The target is a protein from the fly agaric, Amanita muscaria, annotated as containing a double-stranded RNA-binding motif. The site lies where a helix runs alongside a beta strand, and the binder is a nanobody of 125 residues.

Here is the target sequence, which may be just one domain of the protein: MSSQDQQQNQAQQVEHNRMWLNNFVQGRQLGNITYNDEENLQEQTWTATVQLNGTNIGTGQAGSKKGARENAAREGLAFLQSQHGN

And here is the starting nanobody: QVQLVETGGGLVQTGGSLRLSCKASGRISYIFEMGWFRQAPGKERDFVAKIYHSGSITTYADSVKGRFTISRDNASNMVYLLMNNLKPEDTAVYYCAAEVTYLDSSGRASSEDYWGQGTQVTVSS

Computed backbone of the complex, before any changes:
């Protein structure tokens, strides 16, 4: 019994939506991904929007900037996949 | 190419409630955000509320926080504004607005803004 299965054991462990979105866009040469972040100090939340070439494709909210960007990337990736899912 | 149609306006007494609806139809791809603005006679058009595609992220003008609730149904391309505890100063034409994102065949994104024709809300004392 080898330990070469370690990568499979971690496959579902961490959100990687920013990585997946970037890979999707780069692999299809669609352009550049940018994020705009806004903090709400009273609610202790962050809202992120993600753009493809300056056009909004998703939003996300979380208690951290990183989490908000991950959630925005998840929405953006889902939108792009729905348009390219053939 | 997108048409926004508001309904639900009318006359209501102070303290009353109304629910506005807006349906988007036509060439719909991805409605990034929808929202409501209002314009009273002789005044500039003011922001009221907006809601992002997810349906869980909202923003309100301070003057309506706690009284108005925005929601959306992505399956039917509807946005709603539930207006409670209405005051005479809420009297205005209410406009629905949407930002829609499109992809071309190469996967490049662009956006368009759309506005409805408005619905009158009148709050009597």
């Amino acid at each position: 019994m080898s330990s070469q299965d370690q990568q499979q054991n971690q496959a579902q462990q961490v959100e990687h939506n920013r990585m997946w979105l970037n890979n999707f866009v780069q692999g299809r040469q669609l352009g550049n991904i940018t994020y705009n972040d806004e903090e709400n100090l009273q609610e202790q939340t962050w809202t992120a929007t993600v753009q493809l070439n300056g056009t909004n494709i998703g939003t996300g909210q979380a208690g951290s900037k990183k989490g908000a960007r991950e959630n925005a990337a998840r929405e953006g990736l889902a939108f792009l996949q729905s348009q390219h899912g053939n | 190419q997108v048409q926004l149609v508001e309904t639900g306006g009318g006359l209501v007494q102070t303290g009353g409630s109304l629910r506005l609806s807006c349906k988007a139809s036509g060439r719909i791809s991805y409605i990034f955000e929808m929202g409501w603005f209002r314009q009273a006679p002789g005044k500039e058009r003011d922001f009221v509320a907006k809601i992002y595609h997810s349906g869980s992220i909202t923003t309100y003008a301070d003057s309506v926080k706690g009284r108005f609730t925005i929601s959306r149904d992505n399956a039917s391309n509807m946005v709603y504004l539930l207006m409670n505890n209405l005051k005479p100063e809420d009297t205005a034409v209410y406009y629905c607005a949407a930002e829609v994102t499109y992809l071309d065949s190469s996967g490049r994104a662009s956006s368009e803004d759309y506005w409805g024709q408005g619905t009158q809300v009148t709050v009597s004392s």

We number each chain sequentially, without an antibody scheme. The target's strand side offers Thr49, Leu52 and the stretch from Thr55 to Gln61. Its helix offers Glu75, Ala78, Phe79, Leu80, Ser82, Gln83 and His84, with Leu30 on a loop nearby. Every structure and binding effect here, however believable, is computed rather than measured. Each design is compared with the best so far, which we call the parent.

We begin with S29Y in CDR1, where the binder's serine only grazes the target's Phe79 and Gln83. The mutation is predicted to be harmful. The tyrosine does lie against Gln83, so the contacts alone don't explain the setback.

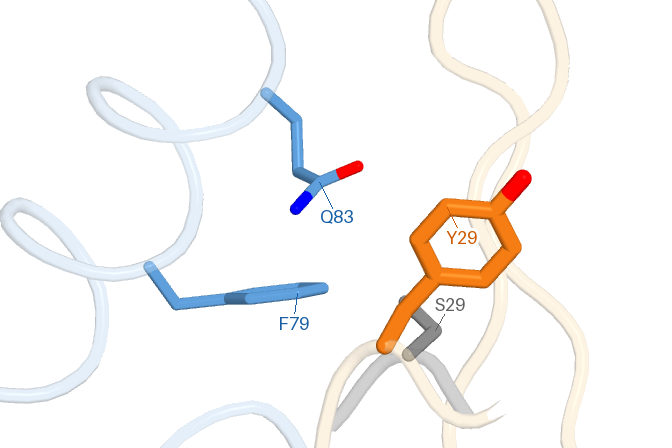
S29Y near the target's Phe79 and Gln83, with the old side chain gray, the new one orange and target residues blue. In every panel, a dashed line is a polar contact in that particular model; the text counts only contacts that most of the models share.

Next door is Y30W. The binder's Tyr30 rests on the target's Ile57 and Phe79, and hydrogen-bonds to Glu75 and the Ile57 backbone. The modelled interaction gets stronger. Tryptophan gives up those bonds but lies against Ile57, Glu75 and Phe79, suggesting that a broad ring suits this largely greasy patch better than a hydroxyl does. This design becomes the parent.

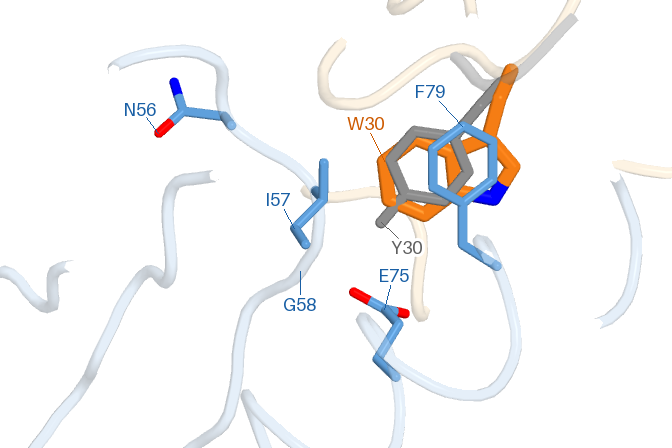
Y30W with the target's Ile57, Glu75 and Phe79.

In CDR3, S106Y replaces a serine that just brushes the target's Leu30. This is predicted to be harmless, though no real gain. Tyrosine makes the same faint contact, probably because the position is peripheral, and we keep the parent.

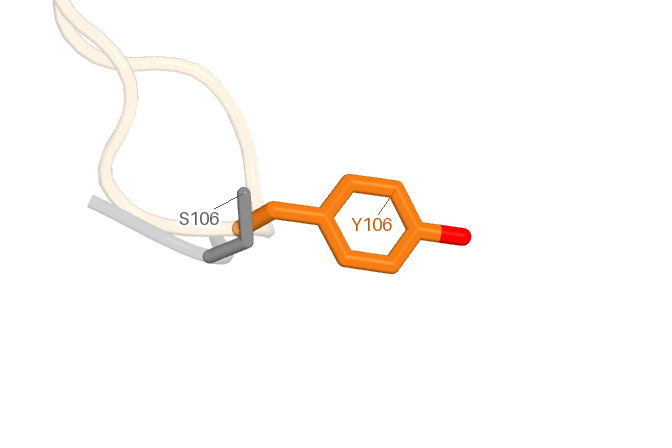
S106Y, with no target residue close enough to draw.

Now we combine F32Q, H53N and I57N. The binder's Phe32 covers the target's Thr49, Asn56, Gly58 and Thr59; its His53 hydrogen-bonds to Glu75; and its Ile57 lies along Thr59, Gly60 and Gln61. The modelled interaction gets much weaker, with no reliable placement of the binder. Polar amides may be poor covers for the strand, but we can't single out one mutation.

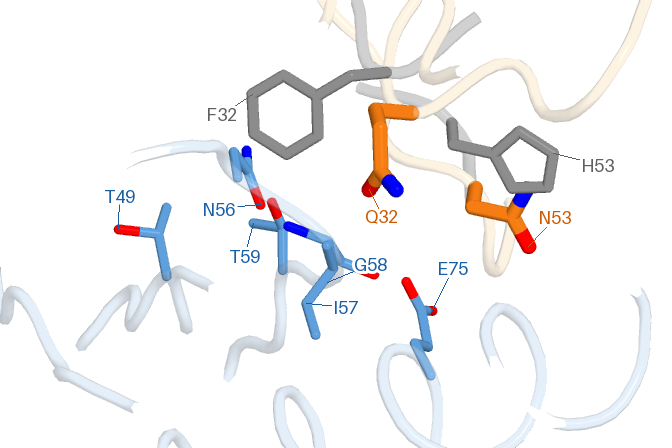
F32Q and H53N with the target's Thr49, Asn56 to Thr59, and Glu75.

Take W30G, L103G and R108D. The binder's Trp30 sits on the target's Ile57, Glu75 and Phe79, Leu103 sits on Phe79, Leu80 and Gln83, and Arg108 skims Leu30. The set is predicted to be very harmful, and the complex is left uncertain. The glycines strip large hydrophobic groups from around Phe79, a likely cause, though the charge reversal may contribute.

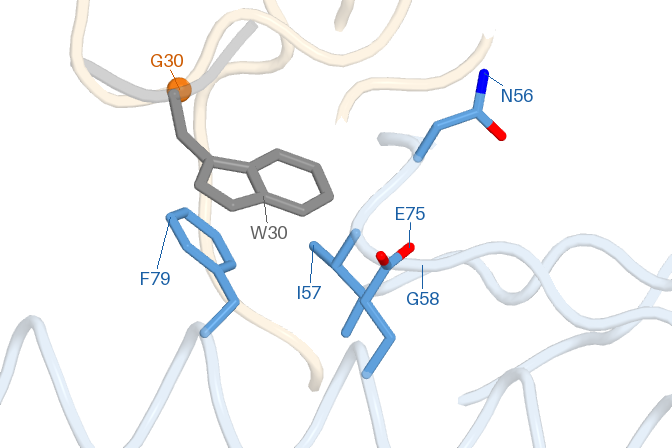
W30G, with the variant laid onto the parent's pose, beside the target's Ile57, Glu75 and Phe79.

G107R changes a CDR3 glycine in light contact with the target's Leu30, Leu52 and His84. Here the modelled interaction weakens. Arginine keeps only the slight touch on Leu30; perhaps a long, positive side chain fits this corner poorly.

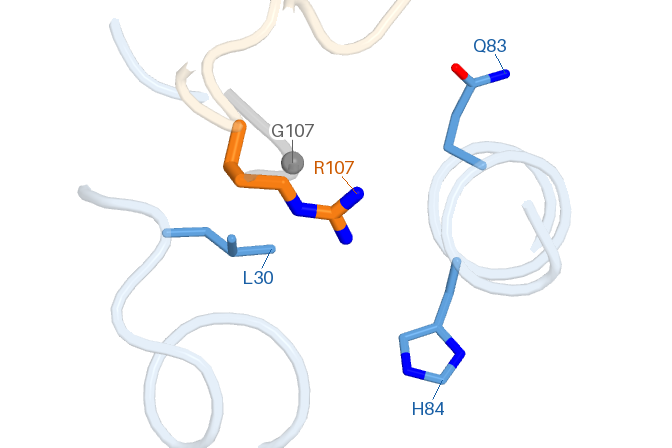
G107R near the target's Leu30, Gln83 and His84.

Then come F32A, S54W and S106F. The binder's Phe32 lies across the target's strand, while the serines hardly reach Glu75 and Leu30, respectively. The modelled interaction becomes far weaker, and no trustworthy arrangement emerges. Since tyrosine is tolerated at 106, suspicion falls on the lost ring at 32 or the added bulk at 54.

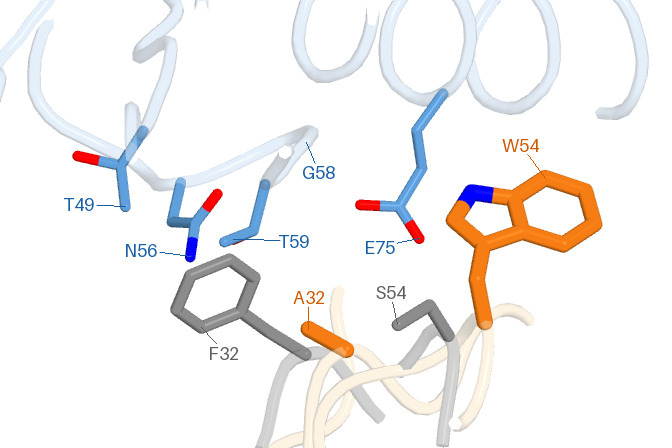
F32A and S54W with the target's Thr49, Asn56, Gly58, Thr59 and Glu75.

T101L, S106W and A109K are all in CDR3. The binder's Thr101 touches the target's Phe79 and hydrogen-bonds to the Asn56 backbone. Ser106 is marginal, by Leu30, and Ala109 nestles against Thr55, bonding to it through the backbone. Together they are predicted to be strongly harmful, leaving the binding mode unresolved. Larger residues at 101 and 109 may crowd a loop that runs close to the target.

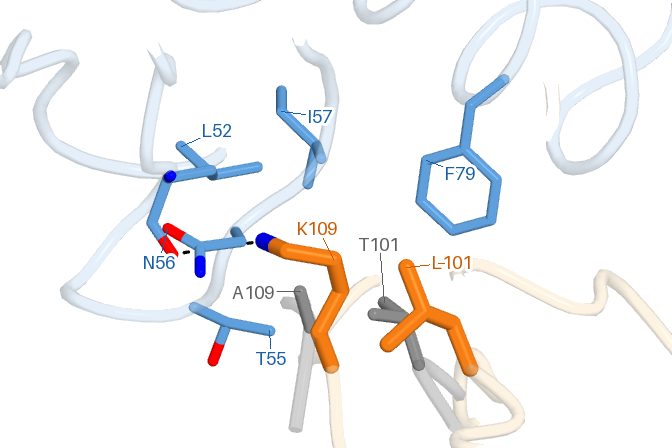
A109K and T101L with the target's Leu52, Thr55, Asn56, Ile57 and Phe79.

Consider F32R, L103I and G107A, which alter the binder's ring on the strand, its leucine on the helix and its glycine near the target's Leu30. The modelled interaction gets weaker. Arg32 contacts the target's Asn56 and Ile57 and hydrogen-bonds to Thr59, but leaves Thr49 and Gly58. Ile103 gains a backbone bond to Gln83 while losing Leu80, and Ala107 only grazes Leu30. Elsewhere the binder's Trp30 shifts toward Ala78 and Ser82, Ser29 bonds to Gln83, and Glu99 loses its bond to Asn56. The new hydrogen bonds apparently don't repay what is lost.

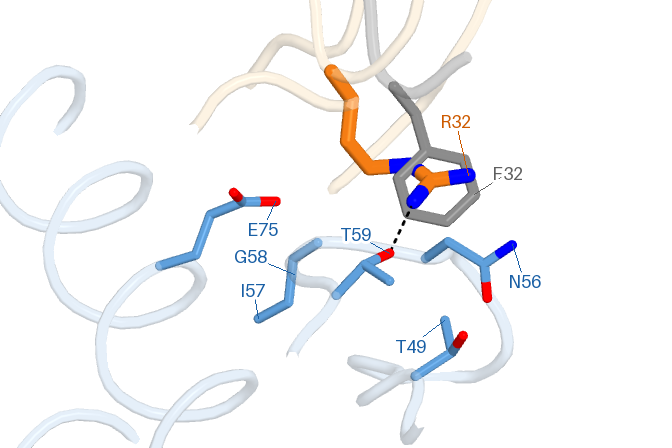
F32R with the target's Thr49, Asn56 to Thr59, and Glu75.

With F32L, S54Y and S111L, we change the binder's strand-covering phenylalanine and serines that scarcely meet the target's Glu75 and Thr55. The combination is predicted to be severely harmful, and gives no dependable complex. It again pairs loss of the ring at 32 with bulk at 54, though Leu111 could matter too.

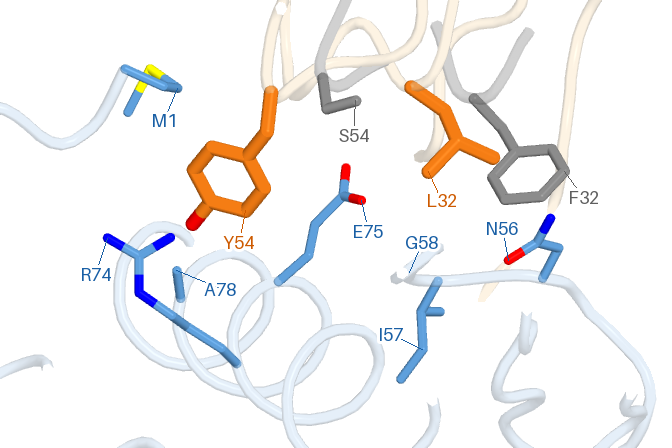
F32L and S54Y with the target's Asn56 to Gly58, Arg74, Glu75 and Ala78.

We turn to Y52F, Y102W and S110K. The binder's Tyr52 leans on the target's Thr59, Tyr102 has no lasting contact, and Ser110 brushes Thr55. This set is predicted to be helpful. Phe52 stays on Thr59, Trp102 lightly meets Phe79 and Gln83, and Lys110 remains marginal. The binder's Trp30 moves from the target's Ile57 and Glu75 to Ala78 and Ser82, Ser29 bonds to Gln83, and Thr101 loses its bond to Asn56. A similar shift accompanied the design containing F32R, so it doesn't explain the gain by itself. All three mutations pass into the new parent.

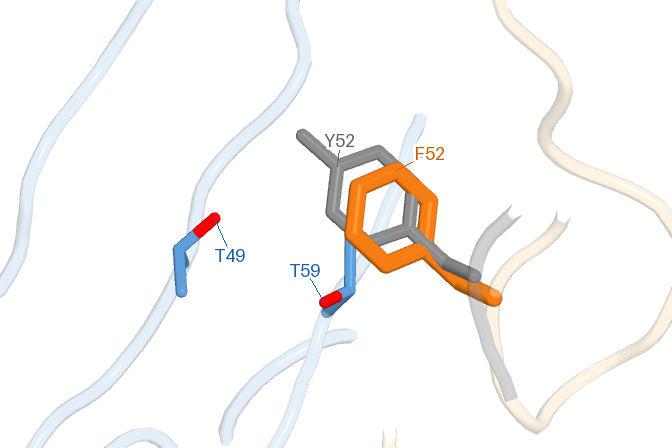
Y52F with the target's Thr49 and Thr59.

Now F32L comes alone. In this parent, the binder's Phe32 spans the target's Thr49, Asn56, Ile57 and Gly58. The modelled interaction gets weaker. Leucine holds Asn56 and Ile57 but misses Thr49 and Gly58. Being hydrophobic seems insufficient: a flat ring can probably cover the backbone that glycine leaves exposed in a way that a branched chain cannot.

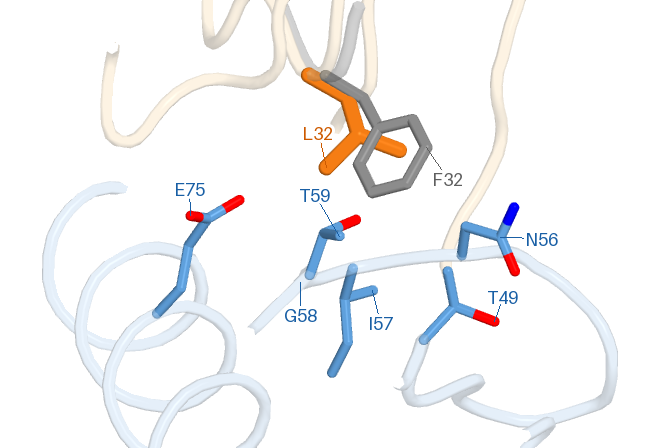
F32L with the target's Thr49 and Asn56 to Thr59.

The next design joins F32L to I57V and G107D. Besides the ring on the strand, this changes the binder's Ile57, on the target's Thr59 to Gln61, and Gly107, just touching Leu30. It is predicted to be harmful. Leu32 has the same reduced footprint, and Val57 loses Thr59, while Asp107 settles against Leu30 and hydrogen-bonds to His84. F32L could account for the decline, so we learn little about its companions.

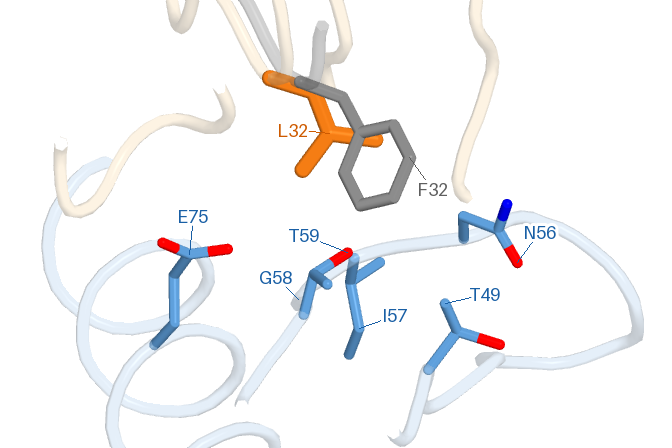
F32L, from the combined design, with the target's Thr49 and Asn56 to Thr59.

What about F32K, W102L and L103Q? The binder's Phe32 covers the strand, Trp102 skims the target's Phe79 and Gln83, and Leu103 rests on Phe79, Leu80 and Gln83, with a backbone bond to Gln83. The modelled interaction weakens sharply, and the binder finds no convincing position. Putting polar side chains on both the strand and the helix patch probably removes too much hydrophobic contact.

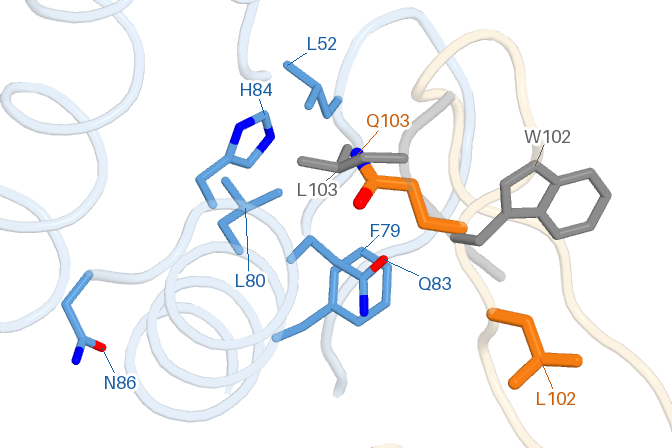
L103Q and W102L with the target's Leu52, Phe79, Leu80, Gln83 and His84.

T101M replaces just the binder's threonine against the target's Phe79. It is predicted to be very harmful, with no reliable complex. Leucine here also belonged to a much weaker design, so the space may admit only a compact residue, or threonine may help shape CDR3.

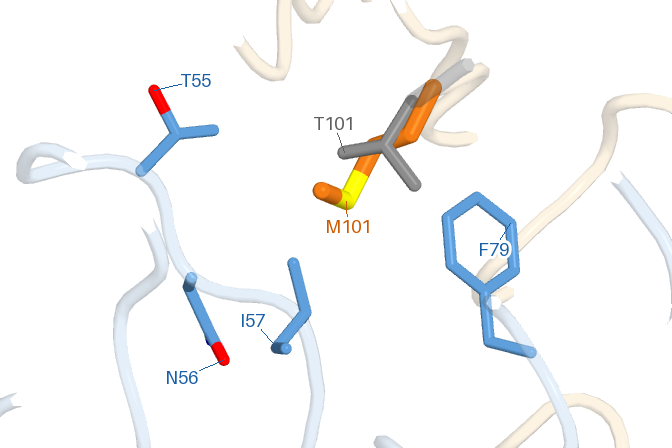
T101M with the target's Thr55, Asn56, Ile57 and Phe79.

S29T adds a methyl group to the binder's serine, which now hydrogen-bonds to the target's Gln83. The modelled interaction is essentially unchanged. Threonine keeps only a faint contact, suggesting that this bond is worth little, and the parent stays.

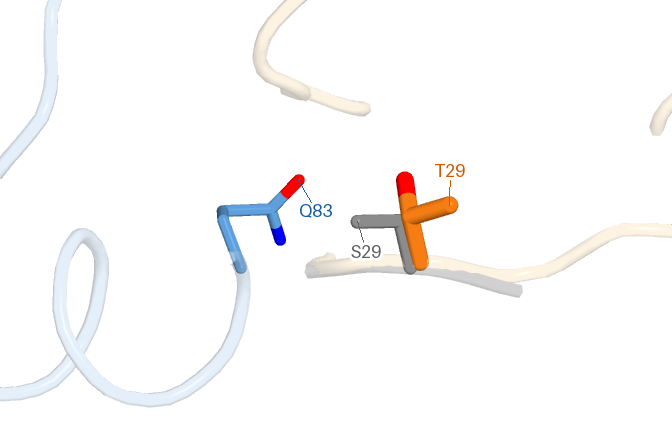
S29T beside the target's Gln83.

Now take F52N with I57V and G107D. The binder's Phe52 sits on the target's Thr59, its Ile57 on Thr59 to Gln61, and Gly107 grazes Leu30. The modelled interaction gets much stronger. Asn52 still touches Thr59 and hydrogen-bonds to its backbone and to Glu75, which the binder's Ser54 now bonds as well. Val57 keeps the isoleucine's contacts, and Asp107 again engages Leu30 and His84. A small amide suits a spot where backbone and carboxylate both offer partners, but F52N is never tried alone, so the credit is shared. All three are kept.

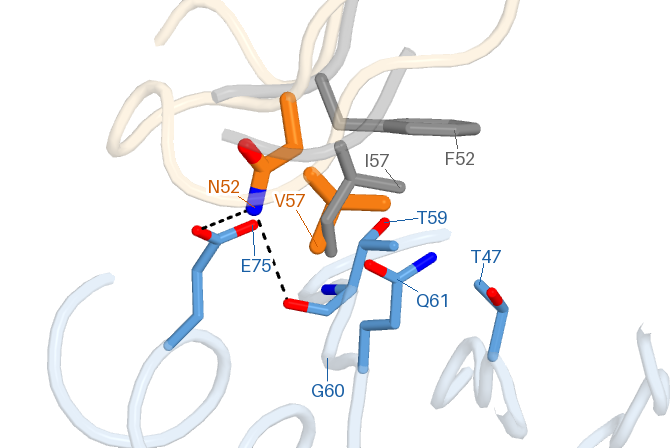
I57V and F52N with the target's Thr47, Thr59 to Gln61, and Glu75.

That design is the best overall, with a confidently modelled interface and predicted binding far stronger than at the start. It carries Y30W, Y52N, I57V, Y102W, G107D and S110K.

Its sequence is: QVQLVETGGGLVQTGGSLRLSCKASGRISWIFEMGWFRQAPGKERDFVAKINHSGSVTTYADSVKGRFTISRDNASNMVYLLMNNLKPEDTAVYYCAAEVTWLDSSDRAKSEDYWGQGTQVTVSS

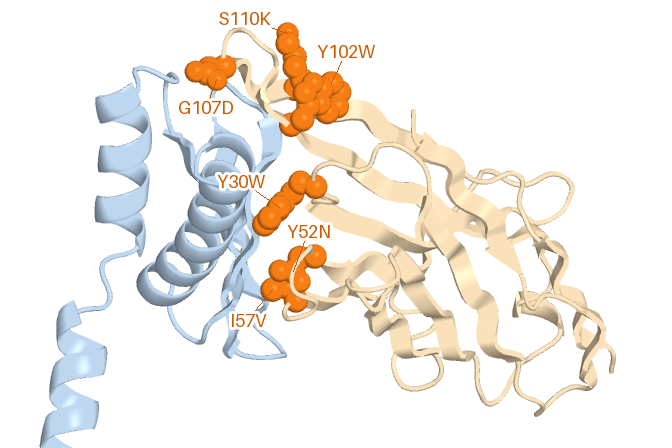
The whole final complex, with the target pale blue, the binder pale orange and side chains that differ from the start as orange spheres.

So what does this target want? The predictions favor hydrophobic cover on both helix and strand: the binder's Trp30 and Leu103 around the target's Phe79, a flat phenylalanine at binder position 32 over Thr49 and Gly58, and valine or isoleucine at binder position 57 along Thr59 to Gln61. CDR3 seems to need compact residues where it runs close, notably Thr101 and perhaps Ala109, with Glu99 bonding to the target's Asn56. Small polar groups complete the best model, the binder's Asn52 and Ser54 meeting Glu75 and its Asp107 meeting His84.

The predictions argue against giving up the ring at binder position 32, lengthening 101, or placing tyrosine at 29 or arginine at 107. Less certainly, since these changes only come in combinations, they also discourage bulk at 54 and glycine or glutamine at 103.